# Editing a minibinder against a peptidyl-prolyl isomerase

The target is a peptidyl-prolyl cis-trans isomerase from Alphaproteobacteria.

Target sequence: MGAASLKPTPKQIGFLMTEVKTGDTVQIHYTGTLTDGSTFDSSEGRDPLEFTVGSGQIIPGLDKAMTGMSVGEKKTVAIPADEAYGQRQDEALQAVPREQIPADIPLDIGTQLQVQTPNGQVMPVTVAEVSEEQVTLDANHPLAGKDLNFDIELVDIKAA

Starting binder: QFFRYRYIPPDDPREWFRLFEEFYGQALRRAREAGDPGQVAEMMAQLFIEMFEWRAEQRRAAQ

Modelled complex:
């Protein structure tokens, strides 16, 4: 009669058999590296990243890797650029007249700035080229065109 | 009539990455609505081009 503590409750059984499905909210720890081994982002020393699988909150390649994982599972995934931040797009490079950029903004290649339209649209850009007459702005994500590697650990599943 | 430009110093990387995450989120939603979430880079480029096309249209309308 006192064997109740020897069998998992229905909730515990569900947890032990639970694998990530589309629509679940998950928490992961991760370390992202480029193909040269350099780290571009990591949750080390921070709270786990929380997101809902299939909601479009993260890059597609990482989203796909979540389905079927169980809590405590660790996984290393190689994510091609097409499933990460995509390929660099030439159309995301636009030249603007140099005189439109305030003189107090440094115009070194790599300078980070934001562009705001008169109607309030805002976009981050990086200086890609500078000439006497024009500055070329780059709106590509910094990781566009790069294949990524992720070491991930599933910390929790909050089932839909 | 003109774009405003604001410098984002490298000593505050959280603002820079936040702006990209917001912009990426818009692009990814657009790519998903089009049935191909793998086209996020194209959608980011399209959003950026739309900003400049709006400006070009305003300039032509003012002439």
């Amino acid at each position: 009669m006192g064997a109740a503590s020897l069998k998992p409750t229905p909730k515990q059984i569900g947890f032990l058999m639970t694998e990530v499905k589309t629509g679940d909210t998950v928490q992961i720890h991760y370390t992202g590296t480029l193909t040269d081994g350099s780290t571009f982002d990591s949750s080390e020393g921070r709270d786990p990243l929380e997101f809902t699988v299939g909601s479009g909150q993260i890059i597609p390649g990482l989203d796909k890797a979540m389905t079927g994982m169980s809590v405590g599972e660790k996984k290393t995934v190689a994510i091609p650029a097409d499933e990460a931040y995509g390929q660099r797009q030439d159309e995301a490079l636009q030249a603007v007249p140099r005189e439109q950029i305030p003189a107090d903004i440094p115009l070194d290649i790599g300078t980070q700035l934001q562009v705001q339209t008169p109607n309030g649209q805002v976009m981050p850009v990086t200086v890609a080229e500078v000439s006497e007459e024009q500055v070329t702005l780059d709106a590509n994500h910094p990781l566009a065109g790069k294949d990524l590697n992720f070491d991930i650990e599933l910390v929790d599943i909050k089932a839909a | 009539q003109f774009f405003r430009y604001r410098y984002i110093p490298p000593d505050d990387p959280r603002e820079w990455f936040r702006l990209f995450e917001e912009f990426y989120g818009q692009a990814l939603r657009r790519a998903r609505e089009a049935g191909d979430p793998g086209q996020v880079a194209e959608m980011m480029a399209q959003l950026f081009i739309e900003m400049f096309e709006w400006r070009a249209e305003q300039r032509r309308a003012a002439q």

Every structure and binding outcome here comes from computation rather than experiment.

## Y7Q and F52K

Binder Y7, on the strand, rests against target I105, P106 and T111, while F52, on its second helix, covers target Q94 and V96. Introducing Y7Q and F52K greatly decreases predicted affinity. No reliable complex emerges; lost nonpolar packing at either site could be responsible.

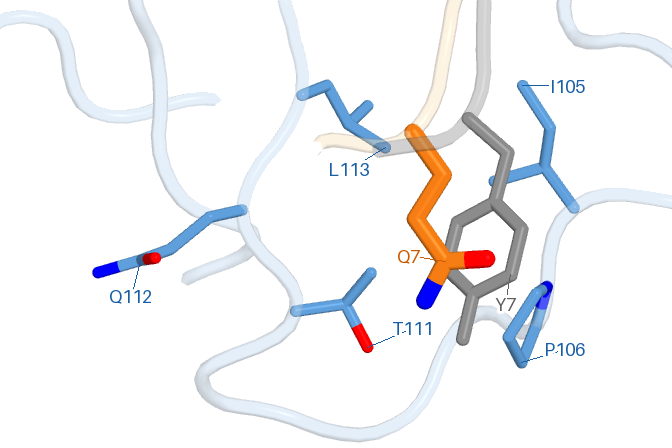
Y7Q beside target I105, P106 and T111, with the old side chain gray, the new one orange and target residues blue. Throughout, dashed lines are the polar contacts of just the one model drawn; the text counts only contacts that most of the models share.

## A45Q and F52H

On the binder's second helix, A45 meets target Q89, E91 and A92, and F52 meets target Q94 and V96. Together, A45Q and F52H sharply reduce modelled binding. The binder's placement is uncertain, but glutamine may crowd alanine's space, and histidine is more polar than phenylalanine.

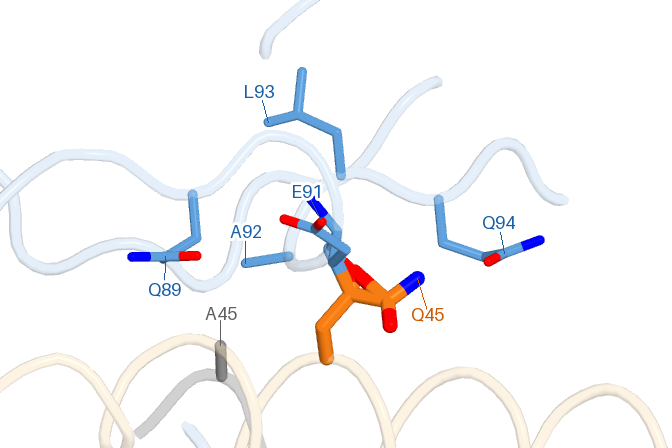
A45Q beside target Q89, E91 and A92.

## F2M and W54F

Binder loop residue F2 grazes target Q116 and P118, and helical W54 leans on that proline. F2M with W54F may leave the binder about as potent as the incumbent, still the starting design. Both new residues only brush the target, suggesting peripheral roles. Neither edit is kept.

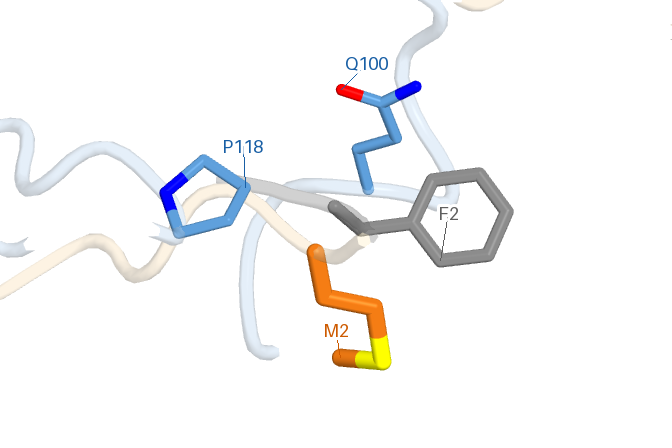
F2M with target Q100 and P118.

## F2P and L19D

Binder F2 makes only glancing contact, whereas L19, on the first helix, lies against target P124. With F2P and L19D in place, predicted binding is weaker. No dependable pose results, though a charge beside the nonpolar proline ring is plausibly costly.

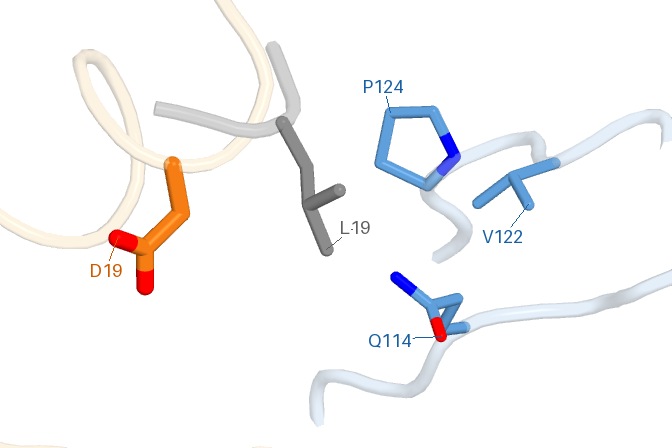
L19D beside target Q114, V122 and P124.

## Y5V and F52N

Binder strand residue Y5 sits among target Q100, I101, P102 and V115; binder F52 covers target Q94 and V96. Carrying Y5V and F52N, the binder is predicted to interact far more weakly than the incumbent. The geometry is unresolved, but removing both rings probably sacrifices considerable packing.

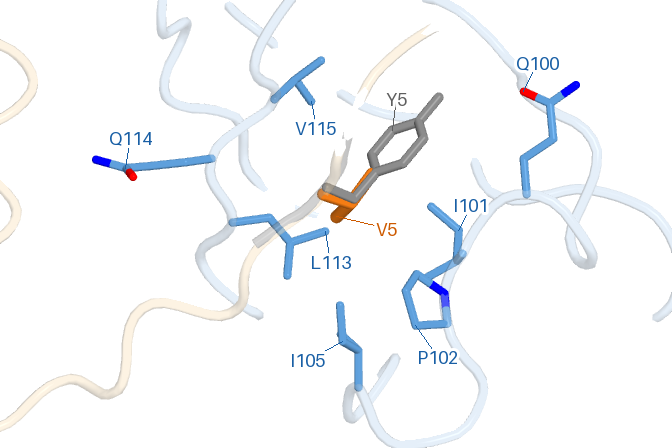
Y5V among target Q100, I101, P102 and V115.

## A41L and A45H

Along the binder's second helix, A41 touches target G86, and A45 touches target Q89, E91 and A92. There is reason to expect that A41L with A45H weakens binding. The variant cannot be placed reliably; larger side chains may hold the helix away from the target.

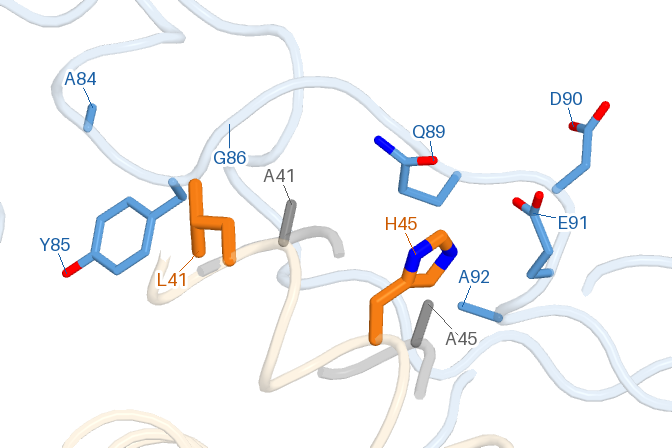
A41L and A45H near target G86, Q89, E91 and A92.

## L19I and F23L

Binder L19 and F23 both contact target P124, with F23 also reaching target M123. Introducing L19I and F23L decreases predicted affinity. No trustworthy pose is available, but since both replacements are hydrophobic, shape seems to matter here too.

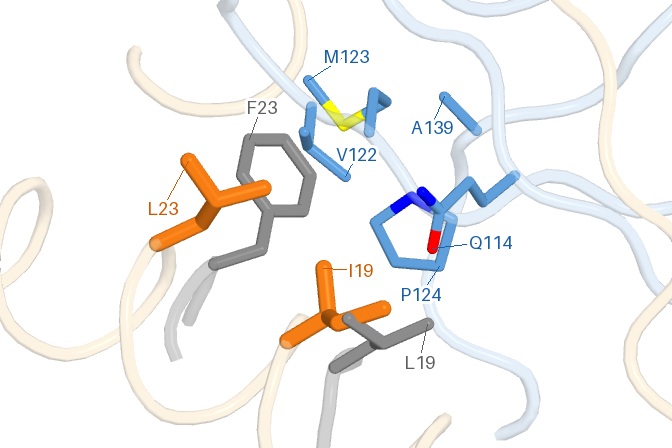
L19I and F23L beside target V122, M123 and P124.

## Y7N and F23Q

Binder Y7 lies on target I105, P106 and T111, and binder F23 on target M123 and P124. In this binder, Y7N with F23Q greatly reduces computed binding. The new contacts are uncertain, although amides would likely cover these largely nonpolar patches poorly.

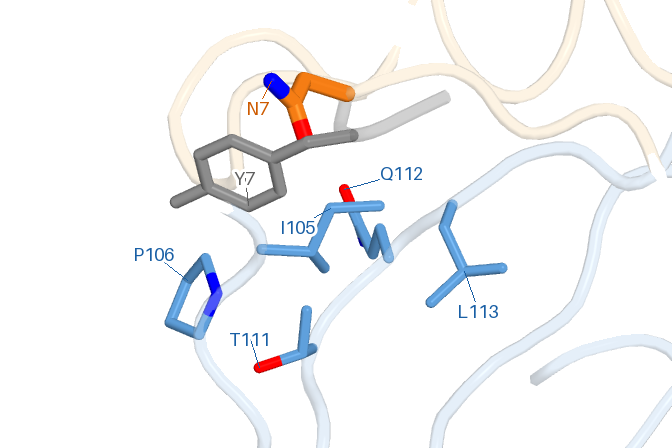
Y7N, laid onto the earlier design's pose, near target I105, P106 and T111.

## F20S and R55F

F20, on the binder's first helix, contacts target P124, N140, H141 and P142; R55, on its second, hydrogen-bonds to target Q100. F20S with R55F may render the binder more potent, and this variant becomes the incumbent.

S20 retains only target P142, and F55 has no lasting partner. However, binder F17 now reaches target F40, D41 and L143. A smaller residue at position 20 may let the helix settle differently, though neither edit is tested alone.

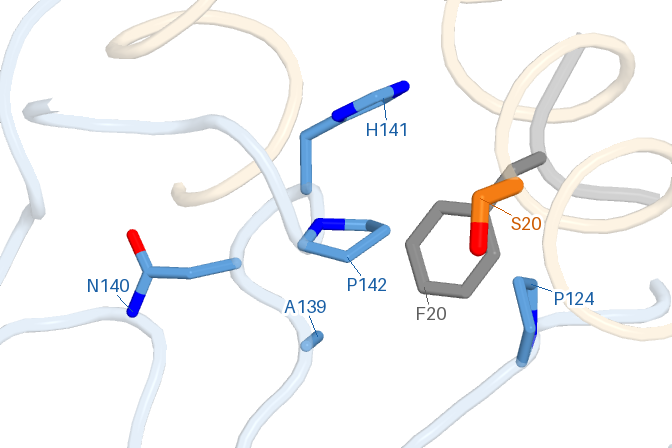
F20S beside target P124, N140, H141 and P142.

## W16F

W16, on the binder's first helix, nestles against target Q112, P124 and V125. With W16F in place, predicted binding is far stronger, and the edit is carried forward.

F16 keeps those partners and adds target P142, although binder Y24 loses target H141. The gain belongs to this lone edit, perhaps because the smaller ring fits better between the prolines.

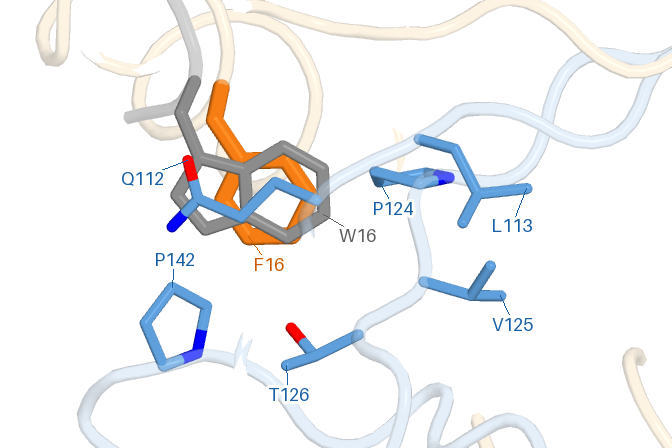
W16F among target Q112, P124, V125 and P142.

## R6H and R32T

Binder strand residue R6 hydrogen-bonds to target Q114, while helical R32 bonds to the backbone of target S55 and touches G56 beside it. Carrying R6H and R32T, the binder roughly matches the incumbent in predicted affinity, and neither edit is kept.

H6 preserves the backbone pairing but trades its other hydrogen bond for one to target Q116. T32 loses its bond, while binder L28 and W54 gain packing. These changes may cancel.

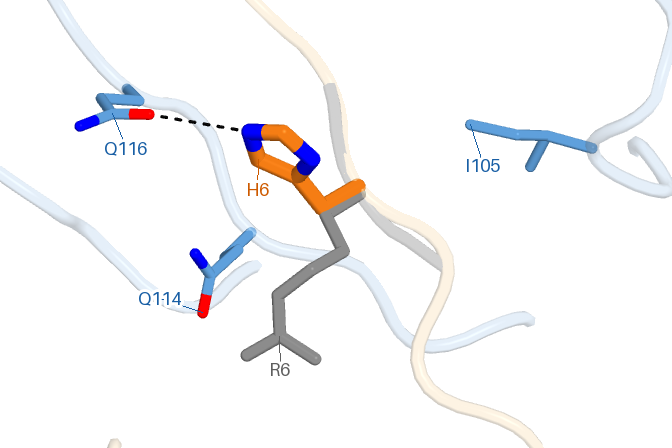
R6H beside target Q114 and Q116.

## F3L and F55D

Binder loop residue F3 contacts target V115 and T117, and in the incumbent, F55 rests on target T117 and P118. There is reason to expect that F3L with F55D strengthens binding, so both are kept.

L3 retains the same partners, while D55 merely skims target Q100. Binder Y5, F52 and W54 gain contact with target L137, V115 and P118, respectively, though Y5 loses a hydrogen bond to target Q100. Reduced bulk may let these neighbours seat more closely.

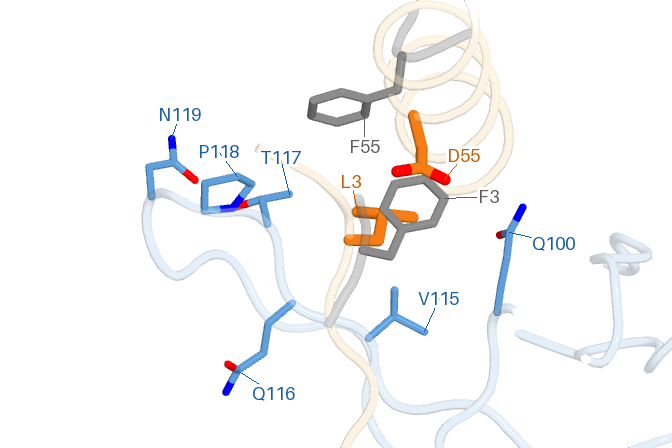
F3L and F55D near target Q100, V115, T117 and P118.

## Y5H and M51I

Binder Y5 now contacts target Q100, I101, P102, L113, V115 and L137; helical M51 meets target V115, T117 and M123. Introducing Y5H and M51I greatly decreases predicted affinity.

The binder shifts, leaving H5 grazing target Q116 and I51 touching only target T117. Binder R4 and R6 lose their backbone hydrogen bonds, suggesting that one or both original side chains help hold the strand in place.

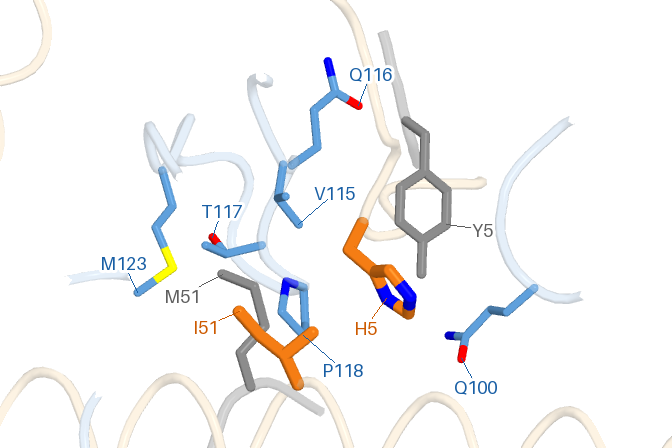
Y5H and M51I near target V115, Q116, T117 and M123, with the old binder laid onto the new pose.

## Y7W and F16L

Binder Y7 touches target I105, P106 and T111, and binder F16 touches target Q112, P124, V125 and P142. Here, Y7W with F16L sharply reduces modelled binding.

W7 loses target T111, L16 loses target V125, and binder F23 parts from target P124. Leucine may underfill the space that phenylalanine occupies, although tryptophan could also contribute.

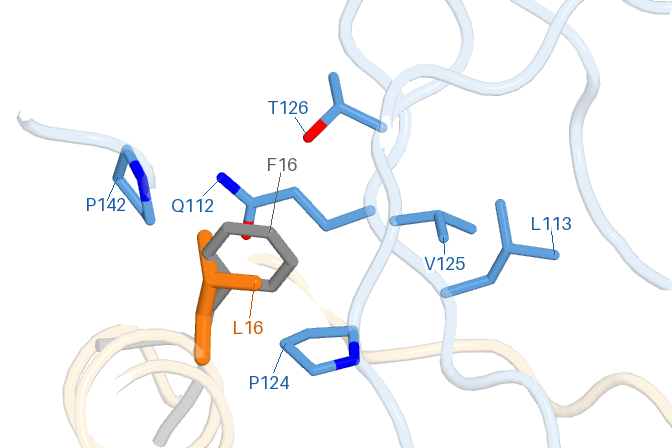
F16L among target Q112, P124, V125 and P142.

## Y7R and F52L

Binder Y7 still meets target I105, P106 and T111, while binder F52 covers target Q94, V96 and V115. Y7R with F52L is predicted to render the binder more potent, making this the incumbent.

R7 keeps target I105 and P106, L52 keeps target Q94 and V96, and binder I49 gains target Q94. Arginine's long aliphatic stem and leucine's nonpolar branch may preserve packing that the earlier polar replacements cannot. Binder Y5 and F48 lose some partners, however, so contacts alone do not explain the gain.

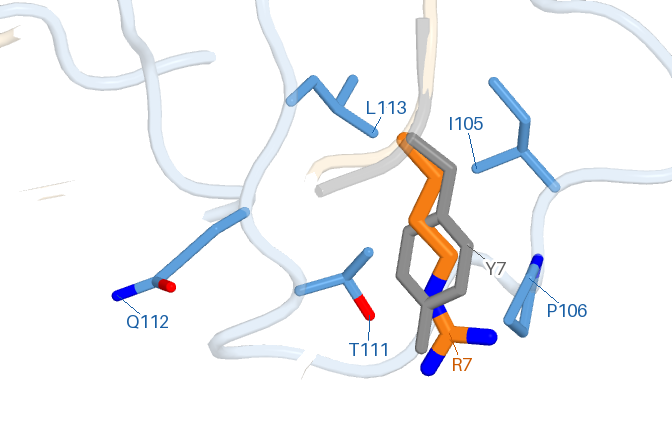
Y7R beside target I105, P106 and T111.

## A45P and I49A

On the binder's second helix, A45 contacts target Q89, E91 and A92, and I49 contacts target E91 and Q94. With A45P and I49A in place, predicted binding is weaker than for the incumbent.

P45 keeps alanine's partners, but A49 makes no persistent contact and binder E42 loses target Q89. Both reduced packing and helix strain from proline are plausible causes.

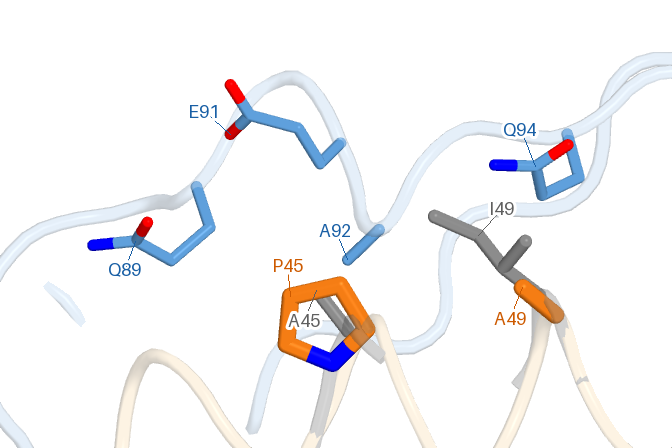
A45P and I49A near target Q89, E91, A92 and Q94.

## What this target wants from a binder

The best design carries F3L, Y7R, W16F, F20S, F52L and R55D relative to the start, and its predicted binding is far stronger.

Final binder: QFLRYRRIPPDDPREFFRLSEEFYGQALRRAREAGDPGQVAEMMAQLFIEMLEWDAEQRRAAQ

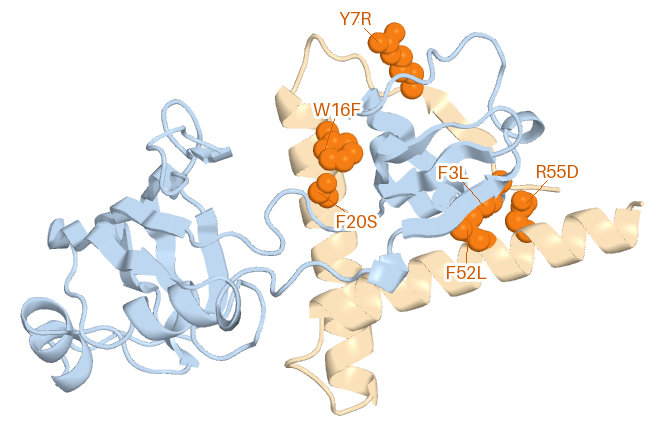
The final complex, with the target pale blue, the binder pale orange and side chains that differ from the start as orange spheres.

The predictions favor a binder whose backbone pairs with the target's strand, through binder R4, R6 and I8 to target Q116, Q114 and Q112. Alongside, they favor tyrosine at binder position 5 and methionine at 51, both against target V115.

On the binder's first helix, phenylalanine at 16 is the best-supported choice, joining L19 and F23 around target P124. On the second, F48 covers target M123, V125 and L137, although no variant tests it. Paired edits suggest small residues at binder positions 20 and 45, aliphatic ones at 3, 49 and 52, arginine at 7 and aspartate at 55.

With the same caution about paired edits, the predictions disfavor amides at binder position 7, charge at 19, polar residues at 52, smaller replacements at 5 and 23, leucine at 16, bulk at 41 and 45, and proline at 45.